User: An exposed tyrosine stands among the strands of this site, on a T9SS type A sorting domain-containing protein from Bacteroidota. The binder is a nanobody, and both chains are numbered sequentially.

Target: MSDPTTVTQTGIKDDNVAASSVIDEEVSFEIAAYPNPVDGILNVSVRGIEEVDAALYIMDLSGKLISIQEMKTTAVTVDMSSYASGTYMIRYKDVQGRTGSLKITRK

Starting nanobody: EVQLVESGGGLVQPGGSLRLSCAASGGTSRTSAMGWFRQAPGKEREFVAAIGWLLGLTAYADSVKGRFTISADNSKNTAYLQMNSLKPEDTAVYYCAKFENGNYDDWGQGTLVTVSS

In silico complex, binder last:
């Protein structure tokens, strides 16, 4: 007899979107950013949370924290126009301790 | 004017542990953080870890992930770096630094960590 059905996985299919999903026992949410790659303004949004009280932490390739920006709504912009080309990690953390991570390419 | 006072450096054998402390003065905000950097002889100063002061999100260099843990005690304005499974490559002067307004502008004097048999 075959094993039971494996967990169905669904994803967002958009070449210009980076997305991360963090699931815990109480709350499921998704953080996304676009465009990716970006050459100027990055849009960052969350779903599955009605009230957002958080910060975005931006790290460079070495893991070094280079910026912190408050996020008090479900969508904010991050100005990356002065950033050097390369790969960056954007991490979300809110007052309830939820976290998420996104990898962004700055053209 | 921010004063950063580091402590906890010393000599330790490979595989050993040390805990560094950095006591800070001055205010905190949701967009401030405390970081640790290190500089080995003949090398550039490199990032080790950081912790957001009020929300507590941590960042680590790949070379220390899983071995080092940064934490903070907001009531004492102090950040800690627990260093486990130390290797000779971790030998360096460790500096704490306060991150504010997009910059690490305030630095401690450094504390020497030597990992050797």
């Amino acid at each position: 007899m075959s094993d039971p059905t494996t967990v169905t996985q669904t994803g967002i299919k958009d070449d210009n979107v980076a997305a991360s999903s963090v699931i815990d026992e109480e709350v499921s949410f998704e953080i996304a950013a676009y465009p990716n790659p970006v050459d100027g303004i990055l849009n960052v949004s969350v779903r599955g949370i009605e009230e957002v009280d958080a910060a975005l932490y931006i790290m460079d390739l070495s893991g070094k924290l280079i910026s912190i920006q408050e996020m008090k709504t479900t969508a904010v912009t991050v100005d990356m126009s002065s950033y050097a080309s390369g790969t960056y990690m954007i991490r979300y953390k809110d007052v309830q301790g939820r976290t998420g991570s996104l990898k962004i390419t700055r053209k | 004017e921010v004063q950063l006072v580091e402590s906890g450096g010393g000599l330790v054998q490979p595989g050993g542990s040390l805990r560094l402390s950095c006591a800070a003065s001055g205010g905190t905000s949701r967009t401030s953080a405390m970081g640790w950097f290190r500089q080995a002889p003949g090398k550039e100063r490199e990032f080790v870890a950081a912790i957001g002061w009020l929300l507590g999100l941590t960042a680590y260099a790949d070379s220390v992930k899983g071995r080092f843990t940064i934490s903070a005690d907001n009531s004492k304005n102090t950040a800690y770096l627990q260093m486990n499974s130390l290797k000779p490559e971790d030998t360096a002067v460790y500096y704490c630094a306060k991150f504010e307004n997009g910059n690490y502008d305030d630095w401690g004097q450094g504390t020497l960590v030597t990992v050797s048999s």

How do they meet?

Expert: All structures and binding outcomes here are computed, not measured. That tyrosine is the target's Tyr57, and the binder's CDR2 lies against it and the nearby Arg91 and Lys93. CDR3 covers the target stretch from Lys64 to Ile68, CDR1 reaches Ile68 and Glu70, and framework residues Phe37 and Phe47 touch the target's Lys64 loop. Each variant is compared with the parent sequence, the best design up to that point.

User: What does L57D+Y104M do?

Expert: Predicted binding is greatly reduced, and no reliable pose emerges. In the parent, binder Leu57 rests on the target's Tyr57, Arg91 and Lys93, while Tyr104 lies against Lys64 and hydrogen-bonds to the Leu65 backbone. Aspartate offers little nonpolar surface and methionine has no ring or hydroxyl, so either swap could be responsible.

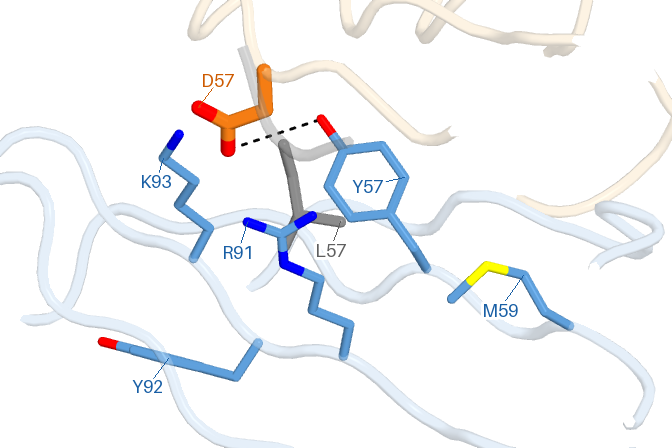
L57D near target Tyr57, Arg91 and Lys93, with the old side chain gray, the new one orange and target residues blue. Each close-up shows one of several predicted models, with close polar atoms joined by dashes; a bond that most other predictions lack is treated as absent in the text.

User: And G56D+D105I?

Expert: Predicted binding is essentially unchanged, so the parent stays. Binder Gly56 only grazes the target's Tyr57, and aspartate there just brushes Tyr57 and Lys93. Position 105 makes no lasting contact with either side chain.

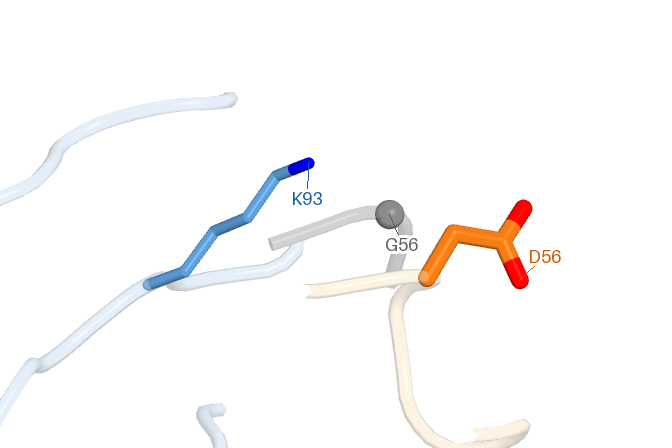
G56D beside target Lys93.

User: How about T58I+F99Y?

Expert: The pair is predicted to impair binding severely, leaving the pose uncertain. Binder Thr58 has a backbone hydrogen bond to the target's Arg91, and Phe99 spreads across Leu65, Ile66, Ser67 and Ile68. This variant alone cannot separate the two swaps.

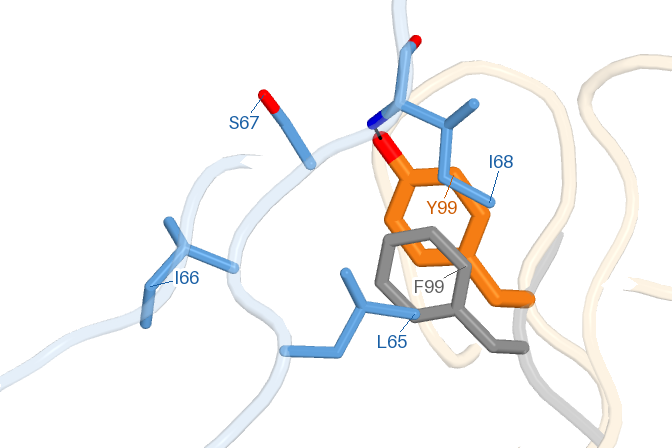
F99Y with target Leu65 through Ile68.

User: What happens with E100S?

Expert: Predicted binding is sharply reduced, with no dependable pose. Binder Glu100 has no persistent target contact, so the contacts do not explain this. It might help shape CDR3.

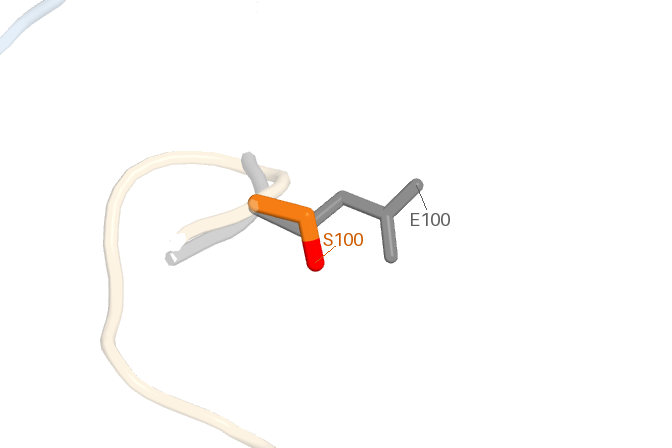
E100S, with no target residue close enough to draw.

User: What about T31R+G102N?

Expert: This variant is predicted to improve binding and becomes the parent sequence. Binder Thr31 simply leans on the target's Ile68, whereas Arg31 also hydrogen-bonds to its backbone. Gly102 hardly reaches the target's Ile66, but Asn102 sits against Ser67 and hydrogen-bonds to both Ser67 and the Ile68 backbone. Longer polar side chains seem to suit this strand's available backbone groups, though neither swap can be credited alone.

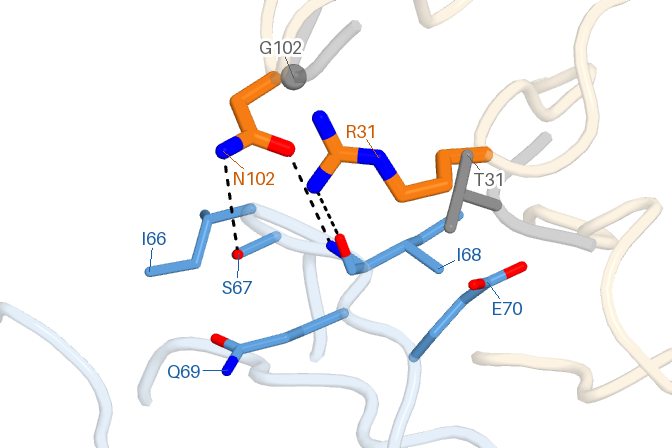
T31R+G102N alongside target Ile66 through Glu70.

User: Then N102V?

Expert: Predicted binding is greatly reduced. Valine's side chain cannot hydrogen-bond, and it merely skims the target's Ile66 and Ser67. Elsewhere, binder Ala50 loses contact with the target's Leu65, and Tyr104 loses its bond to that residue's backbone. The asparagine's amide probably helps hold CDR3 in place.

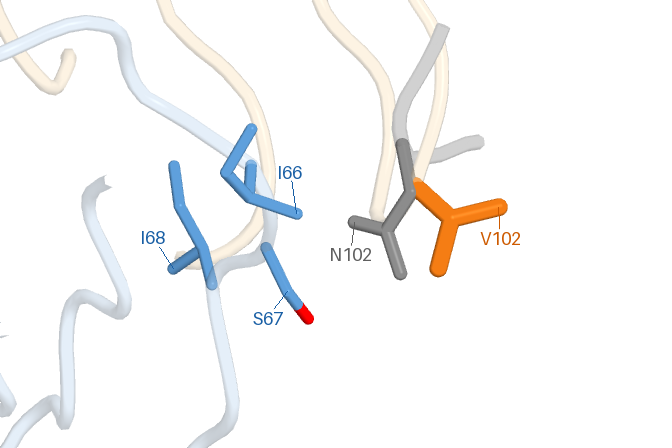
N102V near target Ile66, Ser67 and Ile68.

User: What does R30N+R31L give?

Expert: It is predicted to impair binding heavily, and no convincing pose remains. Binder Arg30 forms a salt bridge with the target's Glu70, despite the like charge of Lys72 nearby, and Arg31 bonds to the Ile68 backbone. Removing both positive charges beside a glutamate plausibly loosens CDR1.

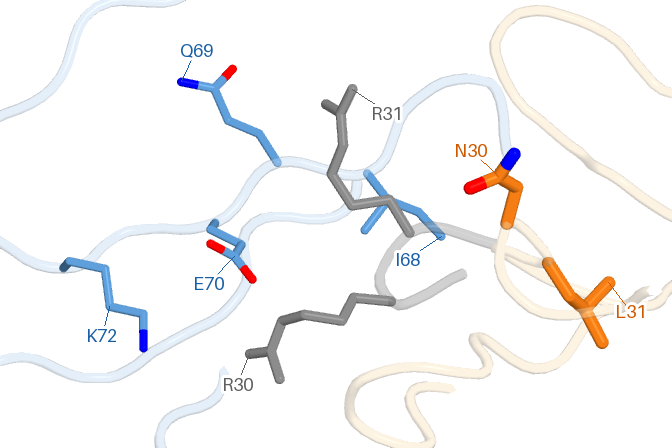
R30N+R31L overlaid on the parent's pose, near target Ile68, Glu70 and Lys72.

User: And G56S+Y104D?

Expert: Predicted binding is much reduced, without a trustworthy pose. Binder Gly56 has little contact to lose in this parent, while Tyr104 lies on the target's Lys64 and bonds to the Leu65 backbone. Position 56 accepts aspartate in an earlier variant, so suspicion falls on losing the tyrosine, although that swap is not isolated.

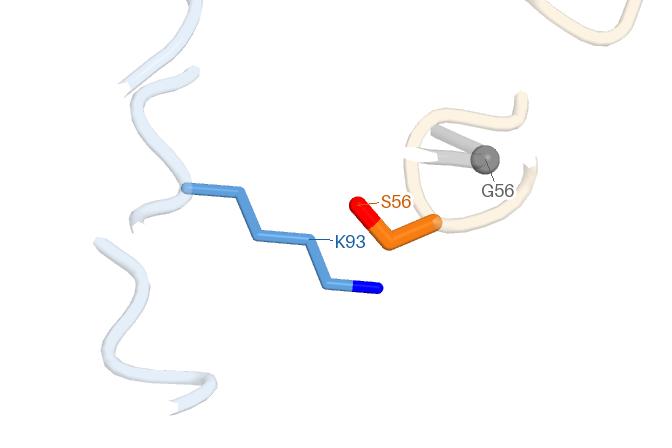
G56S overlaid on the parent's pose, beside target Lys93.

User: How does A50H+L55P fare?

Expert: These swaps are predicted to impair binding strongly, and the pose is unresolved. Binder Ala50 sits against the target's Leu65, where histidine may not fit. Leu55 touches the target's Ala54, Lys93, Asp94 and Val95, with a backbone hydrogen bond to Lys93. Proline lacks a backbone NH and restricts the loop, so it is an equally plausible cause.

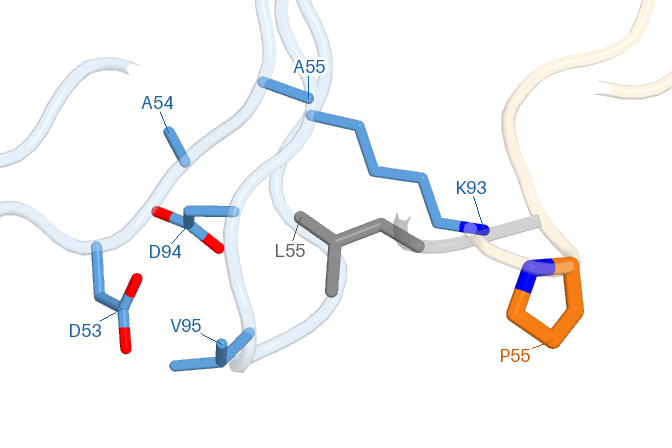
L55P overlaid on the parent's pose, near target Ala54 and Lys93 through Val95.

User: What about F99Y by itself?

Expert: Predicted binding is greatly reduced. The tyrosine gains hydrogen bonds to the backbone of the target's Ile66 and Ile68, but gives up phenylalanine's contact with Leu65. Binder Asn102 also stops resting on Ser67, and Tyr104 loses its bond to Leu65. The added hydroxyl seems to disturb how CDR3 sits on the strand.

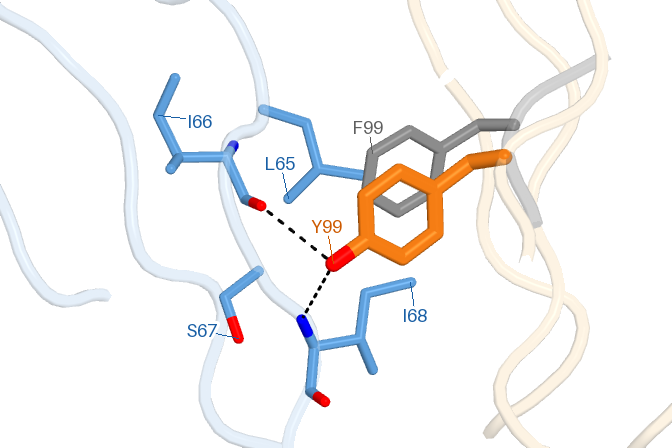
F99Y beside target Leu65, Ile66, Ser67 and Ile68.

User: And T58I by itself?

Expert: Predicted binding is improved, and this becomes the parent sequence. Binder Ile58 keeps threonine's backbone hydrogen bond to the target's Arg91 and adds no contact of its own. Elsewhere, binder Arg30 gains a bond to the target's Ala54 backbone and Phe47 reaches Ser62, while the Ala50 contact with Leu65, the Leu55 contact with Asp94 and the Tyr104 bond to Leu65 disappear. These mixed shifts do not clearly explain the gain, but they come with an outcome that points to F99Y as the likely problem in the earlier pair.

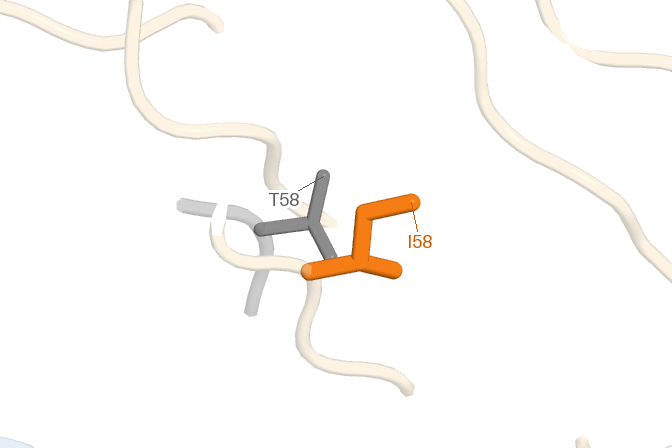
T58I, with no target residue near enough to draw.

User: What does G56W do?

Expert: It is predicted to impair binding. In the current parent, binder Gly56 makes a backbone hydrogen bond to the target's Lys93, which tryptophan only brushes. Binder Arg30 also loses its bond to Ala54. Since the smaller aspartate appears tolerated in an earlier parent, bulk may be what displaces the loop.

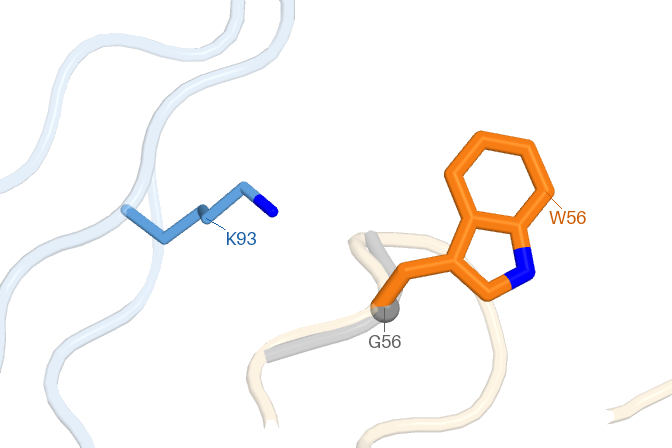
G56W next to target Lys93.

User: How about A59I+F99Y?

Expert: Predicted binding is sharply reduced. Binder Ile59 keeps alanine's contacts with the target's Met59 and Gly63 and adds Leu65. Tyr99 still touches Leu65 and Ile68 and bonds to the Ile66 and Ser67 backbone. However, binder Asn102 loses both hydrogen bonds, and Phe37 leaves the target's Lys64. F99Y could account for the drop, so the effect of A59I remains unknown.

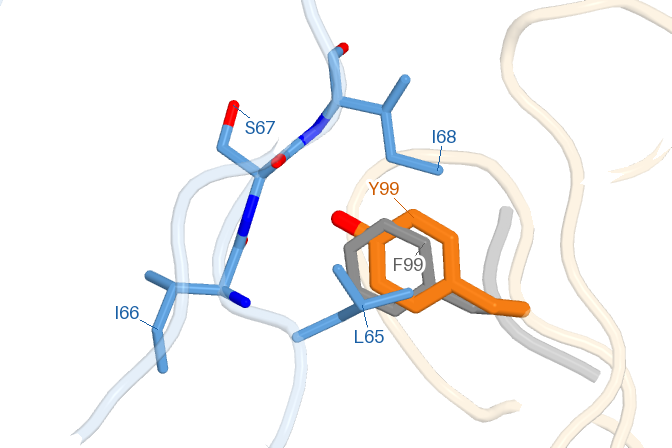
F99Y facing the target stretch from Leu65 to Ile68.

User: And F99Y alone, on the parent carrying Ile58?

Expert: Here too it is predicted to impair binding severely. Tyrosine keeps all of phenylalanine's packing and bonds to the backbone of the target's Ile66 and Ile68, yet binder Asn102 loses its own bond to Ile68. Wherever a Tyr99 variant has a clear pose, Asn102 gives something up, which suggests that the hydroxyl gains its bonds at the expense of the loop's fit.

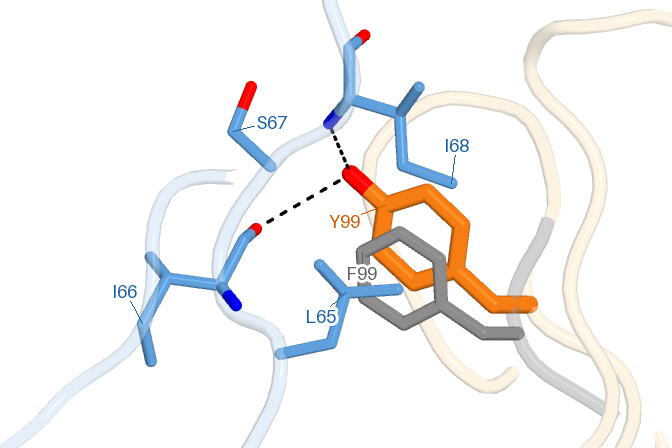
F99Y against target Leu65 through Ile68.

User: What happens with A33W?

Expert: Predicted binding is greatly reduced, and the binder finds no settled pose. Its Ala33 lies just within reach of the target's Leu65 and Ile68. That gap is probably too small for an indole ring.

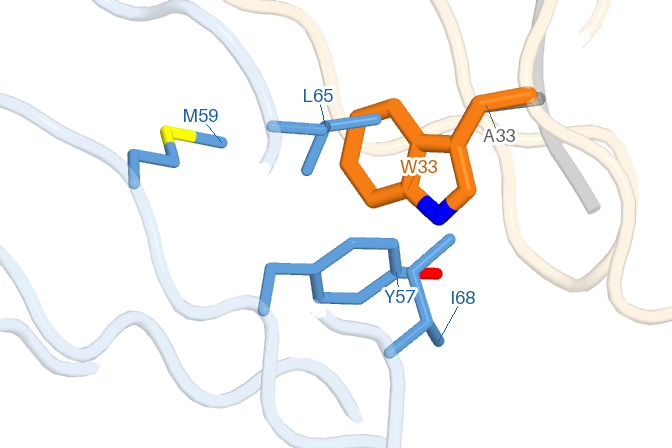
A33W overlaid on the parent's pose, near target Tyr57, Met59, Leu65 and Ile68.

User: And R31L alone?

Expert: Predicted binding is reduced. Binder Arg31 bonds to the target's Ile68 backbone and lies against Glu70, whereas leucine scarcely reaches either. Arg30 also loses its salt bridge with the target's Asp53 and its bond to Ala54. New contacts from binder Ala50 to Leu65, and from binder Leu54 to the target's Ala55 and Tyr57, do not compensate. Arginine's reach and polar tip appear to matter here.

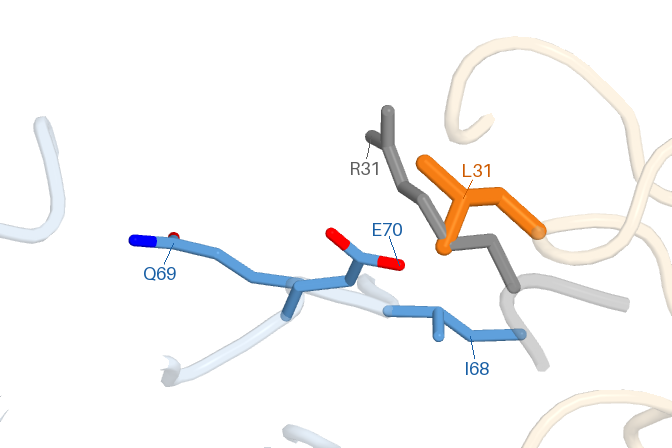
R31L near target Ile68, Gln69 and Glu70.

User: Which design comes out best overall?

Expert: The one carrying T31R+T58I+G102N. Its predicted binding is greatly improved over the start, and its interface is modelled with confidence.

Final nanobody: EVQLVESGGGLVQPGGSLRLSCAASGGTSRRSAMGWFRQAPGKEREFVAAIGWLLGLIAYADSVKGRFTISADNSKNTAYLQMNSLKPEDTAVYYCAKFENNNYDDWGQGTLVTVSS

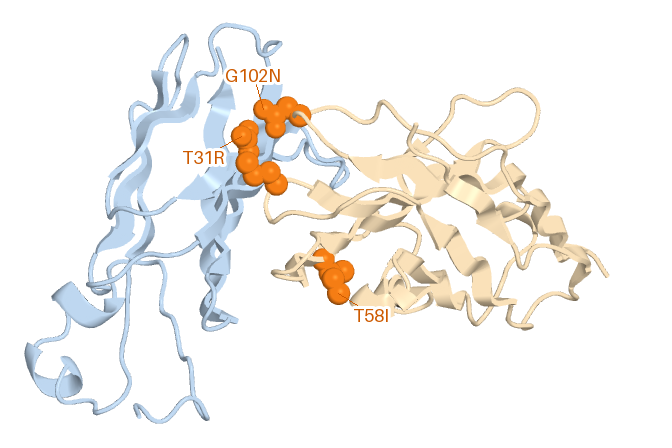
The whole final complex, with the target pale blue, the binder pale orange and side chains that differ from the start as orange spheres.

User: What does this target want from a binder?

Expert: The predictions favor a mix of nonpolar packing and well-placed hydrogen bonds along the target's Leu65 to Ile68 stretch. That means phenylalanine at binder position 99, asparagine at 102 and arginine at 31. Binder Arg30 pairs with the target's Asp53 and Glu70, while the rings of Phe37, Phe47 and Tyr104 gather around Lys64.

In CDR2, the favored design places leucines at 55 and 57 against the target's Val95, Tyr57 and the long stems of Arg91 and Lys93. It keeps glycine at 56 and takes isoleucine at 58, with backbone bonds to Arg91 and Lys93. The support for Arg30, Leu55, Leu57 and Tyr104 comes only from contacts and paired swaps, and the two framework phenylalanines are untested.

The predictions argue against tyrosine at 99, tryptophan at 33 or 56, leucine at 31 and valine at 102. They also favor keeping Glu100 over serine, even though it makes no steady contact with the target.